Target, the DNA mismatch repair protein Vsr from Actinomycetes: MQANRSRDTKPELALRRAVHARGLRYRVATRPLPALRRTADLVFPRQKVAVFLDGCFWHGCPEHHTKAARNSEYWKAKVRRNRERDVDTTERLTGEGWVVIRFWEHEDPLAAALIVERAVKDRNASR

Starting antibody Fv, heavy chain (HC) and light chain (LC): VH: QVQLVQSGSEVKKPGASVKVSCKASGYINPNDLISWVRQAPGQGLEWMGWIKPYNGKTKYGNNLQGRVTVTTDTSTATAYMEVRSLTSDDTAVYYCARSNMVYGVIVNFVWGQGTLVTVSS VL: DVVMTQSPLSLPVTLGQPASISCRSSQSLVNDDGIYLLNWFQQRPGQSPRRLIYKASERASGVPDRFSGSGSGTTFTLKISRVEAEDVGIYYCMQDVQLPLTFGQGTKVEIK

A model of the two together, with the target as the first chain:
Amino acid sequence: MQANRSRDTKPELALRRAVHARGLRYRVATRPLPALRRTADLVFPRQKVAVFLDGCFWHGCPEHHTKAARNSEYWKAKVRRNRERDVDTTERLTGEGWVVIRFWEHEDPLAAALIVERAVKDRNASR
Amino acid sequence: QVQLVQSGSEVKKPGASVKVSCKASGYINPNDLISWVRQAPGQGLEWMGWIKPYNGKTKYGNNLQGRVTVTTDTSTATAYMEVRSLTSDDTAVYYCARSNMVYGVIVNFVWGQGTLVTVSS
Amino acid sequence: DVVMTQSPLSLPVTLGQPASISCRSSQSLVNDDGIYLLNWFQQRPGQSPRRLIYKASERASGVPDRFSGSGSGTTFTLKISRVEAEDVGIYYCMQDVQLPLTFGQGTKVEIK
Repeated sequence: MQANRSRDTKPELALRRAVHARGLRYRVATRPLPALRRTADLVFPRQKVAVFLDGCFWHGCPEHHTKAARNSEYWKAKVRRNRERDVDTTERLTGEGWVVIRFWEHEDPLAAALIVERAVKDRNASR
Repeated sequence: QVQLVQSGSEVKKPGASVKVSCKASGYINPNDLISWVRQAPGQGLEWMGWIKPYNGKTKYGNNLQGRVTVTTDTSTATAYMEVRSLTSDDTAVYYCARSNMVYGVIVNFVWGQGTLVTVSS
Repeated sequence: DVVMTQSPLSLPVTLGQPASISCRSSQSLVNDDGIYLLNWFQQRPGQSPRRLIYKASERASGVPDRFSGSGSGTTFTLKISRVEAEDVGIYYCMQDVQLPLTFGQGTKVEIK
């Protein structure tokens, strides 16, 4: 149900709360590169950190990928297209010096927030 | 810009070991791989192995006969590669490279400046 | 191990003219998503390599559009549509479909 929204899904809110609780400031649903029509779930523009939360169904999560059996050829094509888009997005952002962090929506938001905090703090120290 | 800075050149005698460092100027991502690739003078590129810094898991190439160990220190964002039991055939420039993998695709491959290791009597 | 074979190994070129380098693999480089995992690197004299092409045909960020990659299965090509003086160097293909990662022998491009 929540997977149809472009923002403010339950996993997205949980990740945002966990990151906020660690004292980090971020932008939500923002293009890291203005000319690239790709939005990240969390963006730290100063540190050049972009965080993506991948929905398990439409991005082919290994733990949940096999649950959609009906119209499997259509679904497989859609997952491939999403994966190709994710690969392209990551290459383009890293090519512009961004740190790109990707999580599955099923991952623990507290653990994910620690990884995000480490990335942001390392980027501050490297400046 | 994330940069990779390697330790300086080294001259070693046969039978010795060498340990090359590779420091990332920025964050090591959970999906990152640090690869090591060498290039003997006038020769092509040979992949030596890689390490996933977050879990320490390694994979090695077949040609180094167990003489190579790669490690990381994530607190300093530094990867290390050690070659033991050096021979003159190990004279080469040793590169580290940072890559990021998404769904089994290597989406970048950023190289350090290289470290010349010369093995001679 | 996947064996990667480049031809030619030496390629004298004329400024402003096209150039083409071939790479053949001992097995298909396709992954489960139908993607060919073939990369091209350029190594200018005295420099570290840099990636030009990934996924057989995609230019890496910052690579000029005079470079293009093509191919499928076991046969791949790097093309330079109009050679410039800065294109001198050694070009390598590399597969990343399975470990160990393996490179072609290299193709030395030089201006005649």

The site spanned a helix running from about Arg80 to Glu96, a strand from Val99 to Trp104, and a second helix carrying Ile115. In the starting design, CDR-H3 and the LC met the first helix, while CDR-H1 lay against the strand and Ile115. Antibody numbering is sequential along each chain, and residues without an HC or LC prefix belong to the target. All structures were predicted, and every binding outcome was computed from them rather than measured.

## Design 1

HC Tyr103 to Phe with HC Asn108 to Gly made no appreciable difference to predicted complex formation. Without the hydroxyl, HC Phe103 lost the hydrogen bonds to Asp54 and Asp86, but it still rested against Arg83, Asp86 and Trp104 and also met His59. HC Gly108 traded a hydrogen bond to Thr94 for a backbone one to Glu91. The starting design remained the baseline.

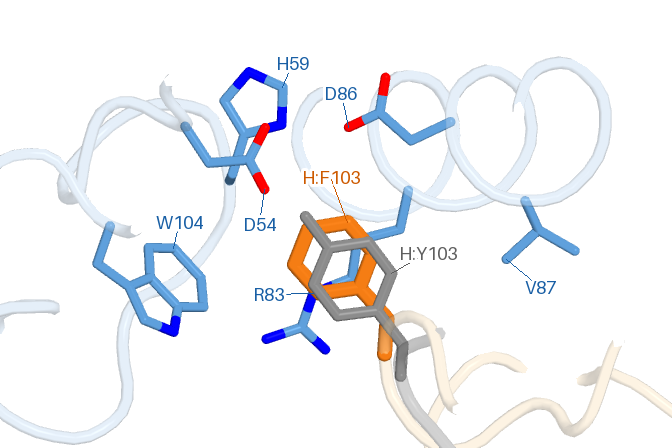
HC Tyr103 to Phe among Asp54, His59, Arg83, Asp86 and Trp104, with the old side chain gray, the new one orange and target residues blue. Only one of the repeated predictions is pictured each time, with dashes for its possible hydrogen bonds; the description keeps to bonds found in a majority of the models.

## Design 2

When HC Asn29 to Gly and LC Asp33 to Ala were introduced, predicted binding declined. HC Asn29 had hydrogen-bonded to the Val100 backbone, whereas glycine only grazed Ile115. LC Ala33 made a backbone hydrogen bond to Arg80 but could not keep the salt bridge with Arg83. Either loss could have been responsible, and neither substitution was kept.

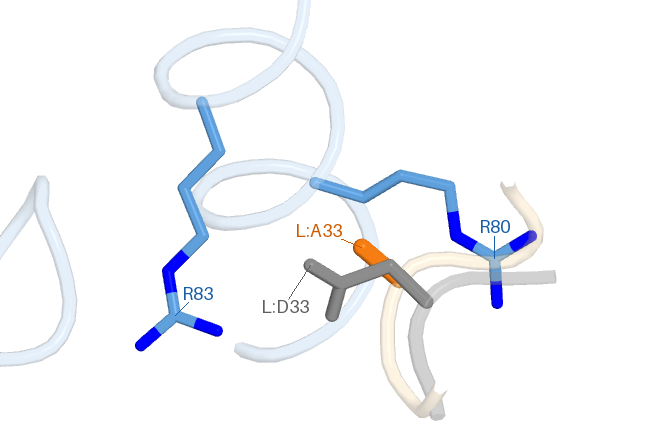
LC Asp33 to Ala beside Arg80 and Arg83.

## Design 3

HC Tyr27 to Arg with HC Pro30 to Ser sharply weakened predicted affinity. The original residues had lain against Val99 and Ile115, respectively, and the variant could not be placed reliably. Arginine may have been repelled by nearby Arg118 and Arg123, while serine gave up proline's rigidity and nonpolar surface. The baseline stood.

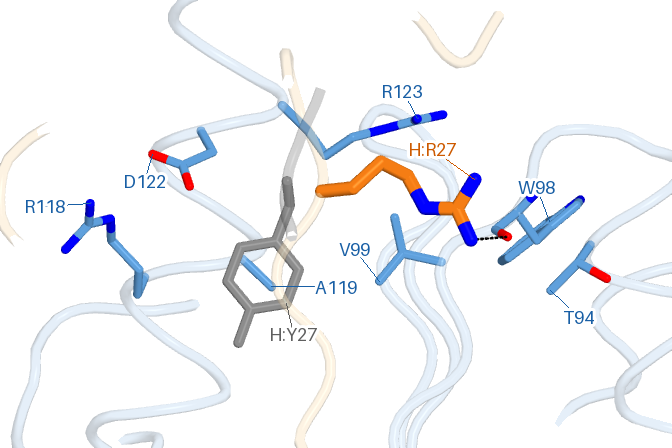
HC Tyr27 to Arg near Val99, Arg118, Asp122 and Arg123.

## Design 4

Given HC Val107 to Leu and HC Asn108 to His, the variant was expected to fall short of the baseline. HC Val107 had sat against Val87, Thr90 and Glu91, with HC Asn108 bonded to Thr94. No dependable pose emerged, so crowding of the helix by the larger side chains was only a possibility. Both were dropped.

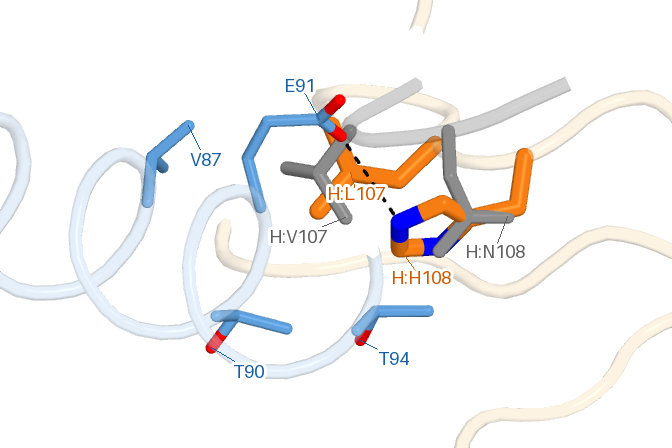
HC Val107 to Leu and HC Asn108 to His facing Val87, Thr90, Glu91 and Thr94.

## Design 5

With HC Tyr27 to Ser and HC Tyr103 to Trp, modelled binding was essentially unchanged. HC Ser27 lay against Ala119 and Asp122 instead of Val99. HC Trp103 lost the bond to Asp54 but kept one to Asp86 and nestled among His59, Arg83 and Trp104, suggesting that this pocket accepted various aromatic rings. Neither substitution was adopted.

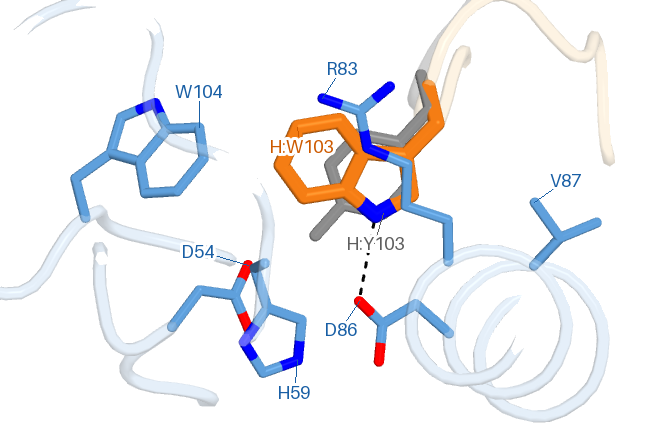
HC Tyr103 to Trp among Asp54, His59, Arg83, Asp86 and Trp104.

## Design 6

HC Asn100 to Leu, HC Tyr103 to Phe and LC Arg59 to Leu together brought a predicted gain in complex formation. HC Leu100 brushed Thr90, Thr94 and Val100, where asparagine had made no lasting contact. HC Phe103 again filled its pocket without hydrogen bonds, and LC position 59 had no stable target contact before or after. Elsewhere, LC Arg51 formed a salt bridge with Glu91.

Leucine may have suited the partly nonpolar surface around Val100, but the contacts did not single out a cause. All three substitutions entered the new baseline.

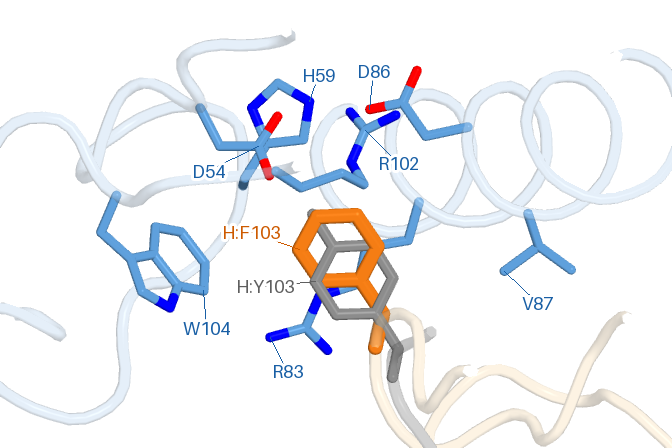
HC Tyr103 to Phe with Asp54, His59, Arg83, Asp86, Arg102 and Trp104.

## Design 7

When HC Leu100 to Phe and HC Val107 to Pro went into that baseline, predicted binding fell steeply. Both original residues had been next to Thr90, and the variant had no trustworthy pose. The ring may have been too bulky, or proline may have distorted the CDR-H3 backbone. Neither was carried forward.

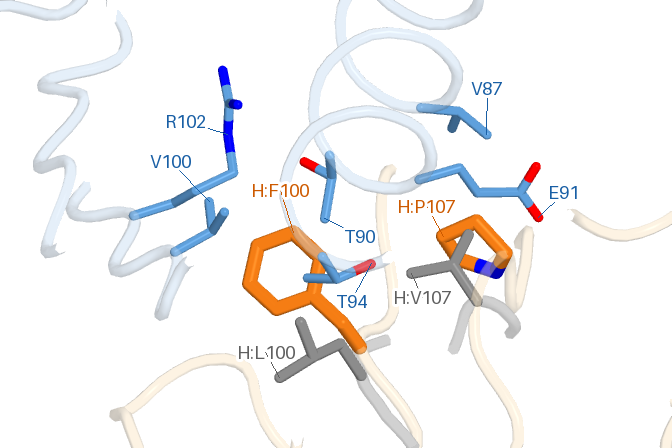
HC Leu100 to Phe and HC Val107 to Pro near Thr90, Glu91, Thr94 and Val100.

## Design 8

HC Asn29 to Ile with HC Val102 to Asp greatly lowered predicted affinity. The complex could not be modelled with confidence. Isoleucine could not make the side-chain hydrogen bond to the Val100 backbone. Aspartate put a charge where valine had covered Val87 and Thr90, near acidic Asp86, which was a plausible but untested cause. The pair was discarded.

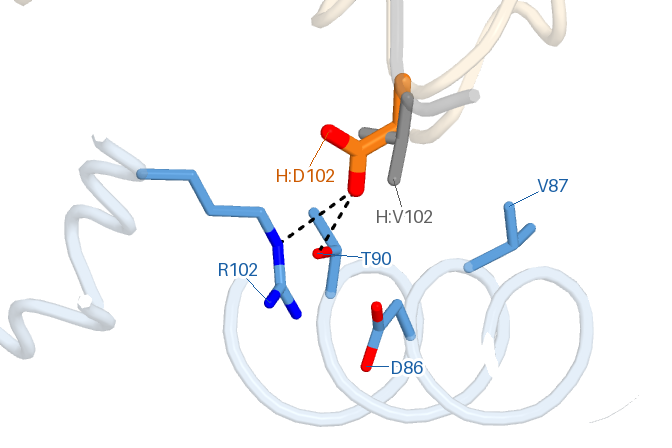
HC Val102 to Asp near Asp86, Val87, Thr90 and Arg102.

## Design 9

Given HC Gly26 to Glu and LC Ser61 to Asp, the variant was expected to bind less well than the baseline. HC Gly26 had only skimmed Asp122, while glutamate reached Arg123 and formed a salt bridge. LC Asp61 kept serine's contact with Gly95 but brought a negative charge close to Glu96. That repulsion, or the loss of glycine's flexibility, may have outweighed the new bridge. The baseline was retained.

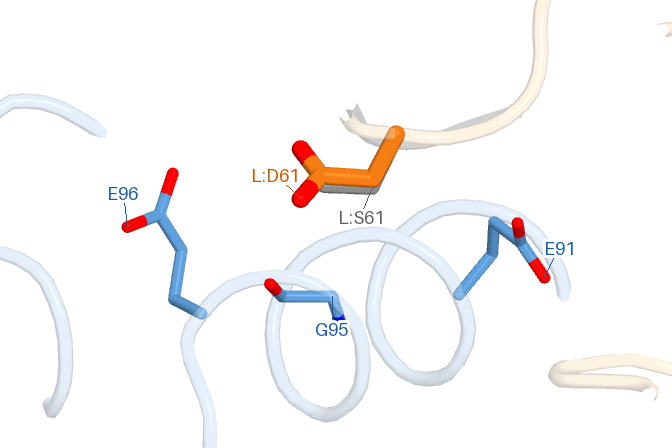
LC Ser61 to Asp beside Glu91, Gly95 and Glu96.

## Design 10

With HC Val107 to Trp and LC Asp33 to Trp, modelled binding was severely weakened. One large ring replaced a compact contact with Thr90, and the other replaced the acid that touched Arg80 and paired with Arg83. No reliable pose was found, so excess bulk and the lost charge both remained possible causes. Neither substitution was kept.

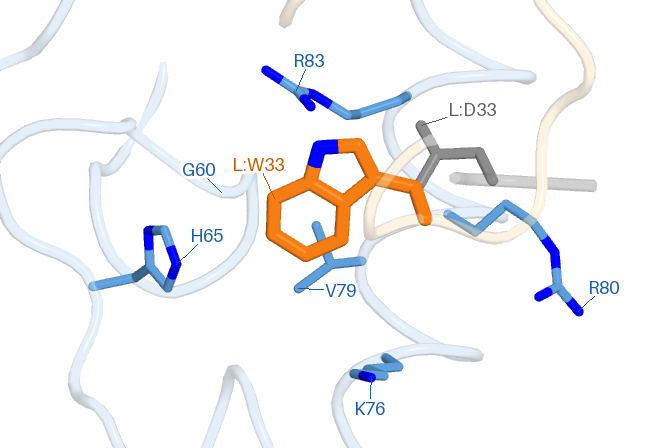
LC Asp33 to Trp near His65, Lys76, Arg80 and Arg83.

## Design 11

HC Pro30 to Ile with HC Val107 to Ala meant a predicted loss in complex formation. HC Ile30 stayed on Ile115 and exchanged Ile101 for the target's Phe103, while HC Ala107 still touched Thr90. These similar contacts did little to explain the result, though a looser CDR-H1 or alanine's smaller surface might have contributed. Both were set aside.

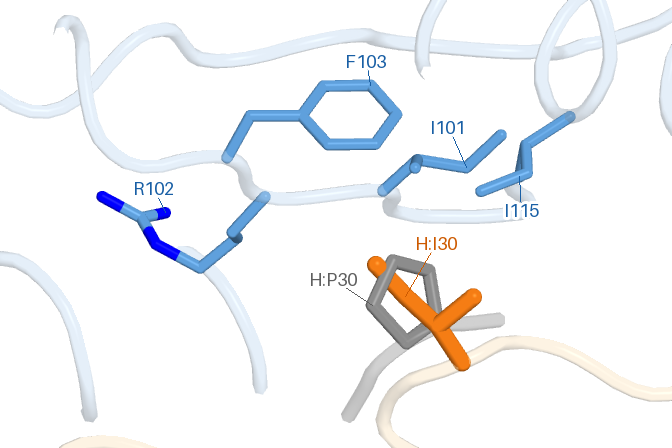
HC Pro30 to Ile against the target's Ile101, Phe103 and Ile115.

## Design 12

When HC Phe103 to Tyr and HC Asn108 to Gly were introduced, predicted binding held steady. Tyrosine restored the hydrogen bonds to Asp54 and Asp86, while glycine kept the backbone bond to Glu91 but no longer covered Thr94. Designs 1 and 12 both carried HC Gly108 and each matched its baseline with a different ring, suggesting that the hydroxyl offered little net benefit. The baseline did not change.

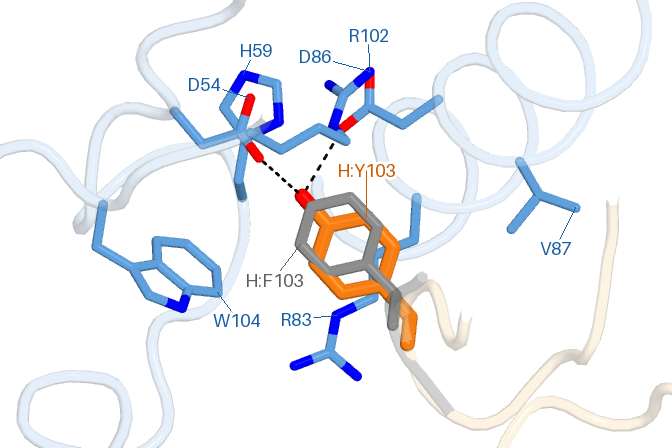
HC Phe103 to Tyr among Asp54, His59, Arg83, Asp86 and Trp104.

## Design 13

HC Asn31 to Gln with LC Ala60 to Val improved predicted affinity. Glutamine preserved the hydrogen bond to the Arg102 backbone and added contact with Ile101, perhaps because the longer side chain lay better along the strand. LC position 60 only grazed Glu91 with either residue. HC Val102 also gained contact with Arg102, while the LC Arg51 salt bridge disappeared. The substitutions were not tested separately, and both joined the baseline.

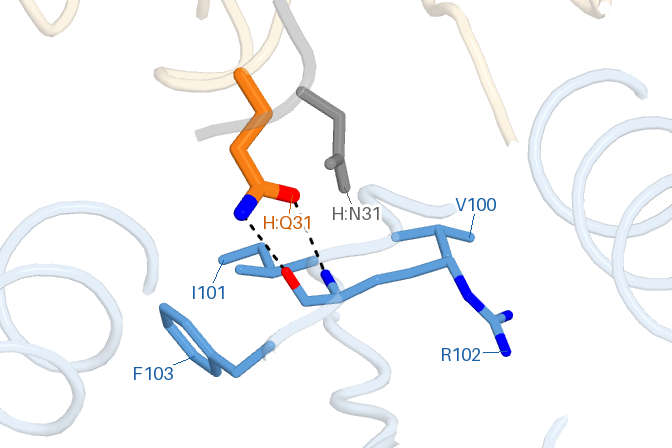
HC Asn31 to Gln along the target's Val100, Ile101, Arg102 and Phe103.

## Design 14

Given HC Tyr27 to Leu, HC Asn108 to Leu and LC Ser61 to Thr, the variant was expected to fall far below the baseline. HC Tyr27 had spanned Val99, Ala119, Asp122 and Arg123, HC Asn108 had brushed Thr94, and LC Ser61 had hydrogen-bonded to Glu91. With no credible pose, the cause stayed unresolved. Losing the ring alone seemed an incomplete explanation, since design 5 had tolerated HC Ser27. None was retained.

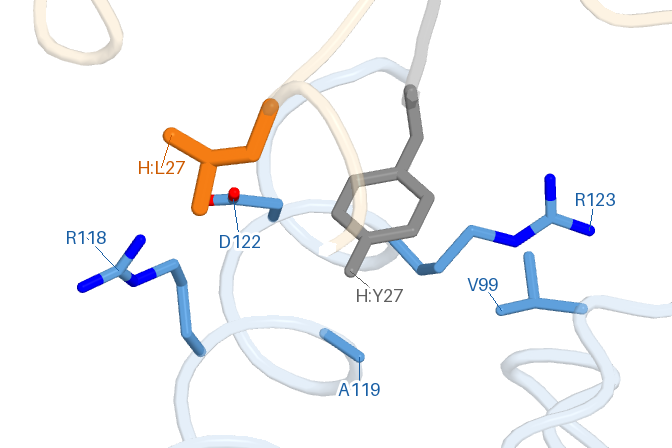
HC Tyr27 to Leu near Val99, Ala119, Asp122 and Arg123, with the variant laid onto the earlier design's pose.

## Design 15

With HC Tyr54 to Phe and LC Ser61 to Gln, modelled binding was weakened. HC Phe54 stayed against Ile115, as tyrosine had. LC Gln61 gave up the hydrogen bonds to Glu91, lay against Gly95 and bonded to Glu96. The longer side chain may have nudged the binder, since HC Gln31 lost Ile101 and HC Val107 lost Val87. Both substitutions were dropped.

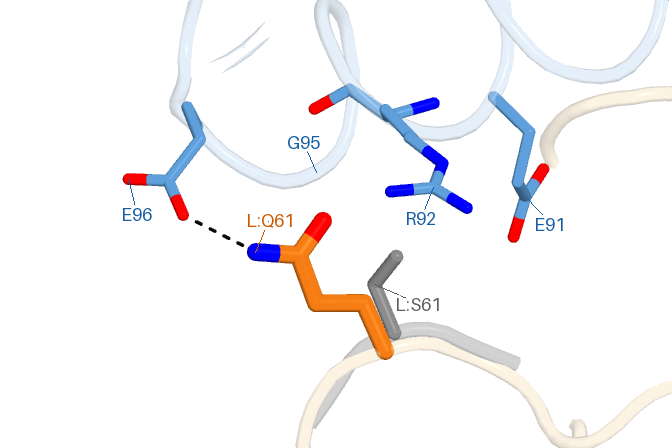
LC Ser61 to Gln near Glu91, Arg92, Gly95 and Glu96.

## Design 16

HC Asn29 to Thr with LC Ile35 to Met produced a predicted gain in complex formation. Threonine exchanged the hydrogen bond to the Val100 backbone for contact with Ile101, so that bond was apparently dispensable. Flexible methionine settled against Glu84 and Val87, where isoleucine had only skimmed Glu84. HC Gly26 also gained a backbone hydrogen bond to Asp122. Closer packing at either site could have explained the gain, and both substitutions were kept.

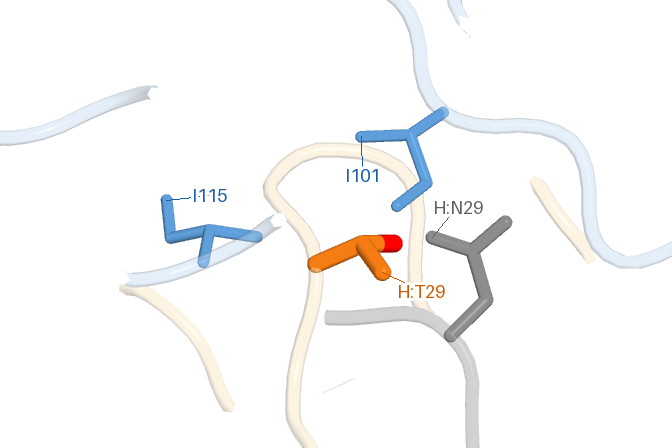
HC Asn29 to Thr beside Ile101 and Ile115, with the old binder laid onto the new pose.

## What the predictions favored

Design 16 was the best overall, with a confidently modelled interface and far better predicted binding than the start. It carried HC Thr29, Gln31, Leu100 and Phe103, together with LC Met35, Leu59 and Val60.

Final sequences: VH: QVQLVQSGSEVKKPGASVKVSCKASGYITPQDLISWVRQAPGQGLEWMGWIKPYNGKTKYGNNLQGRVTVTTDTSTATAYMEVRSLTSDDTAVYYCARSLMVFGVIVNFVWGQGTLVTVSS VL: DVVMTQSPLSLPVTLGQPASISCRSSQSLVNDDGMYLLNWFQQRPGQSPRRLIYKASELVSGVPDRFSGSGSGTTFTLKISRVEAEDVGIYYCMQDVQLPLTFGQGTKVEIK

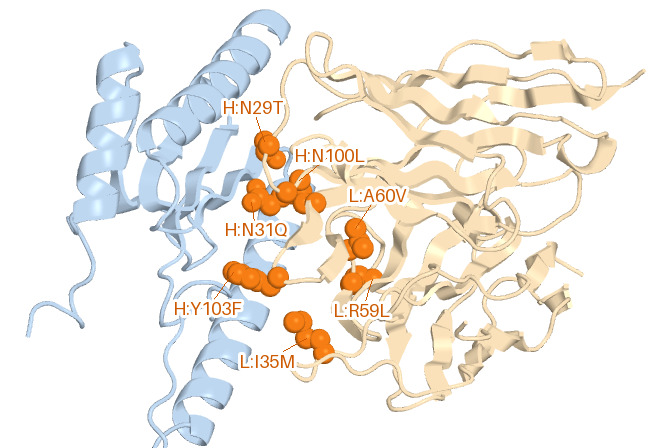
The whole final complex, with the target pale blue, the binder pale orange and side chains that differ from the start as orange spheres.

Because substitutions always came in groups, preferences at single positions were inferences. On the first helix, the predictions favored an aromatic ring at HC 103 among His59, Arg83, Asp86 and Trp104, with Phe, Tyr and Trp all tolerated. The Val87 and Thr90 face was covered by valines at HC 102, 105 and 107, with LC Met35 alongside and HC Leu100 nearby. Charges were matched by LC Asp33 at Arg83 and LC Arg51 at Glu91. Small residues suited the end of that helix, with Asn or Gly at HC 108 and Ser at LC 61.

Along the strand and second helix, the predictions favored HC Thr29 on Ile101, HC Pro30 and HC Tyr54 on Ile115, and an amide at HC 31 bonded to the Arg102 backbone. HC 27 accepted Tyr or Ser.

Predicted binding fell in every design that replaced HC Pro30, HC Val107, LC Asp33 or LC Ser61, or that enlarged HC 108. The models also argued against arginine at HC 27, an acid on the Val87 and Thr90 face, and a negative charge beside Glu96.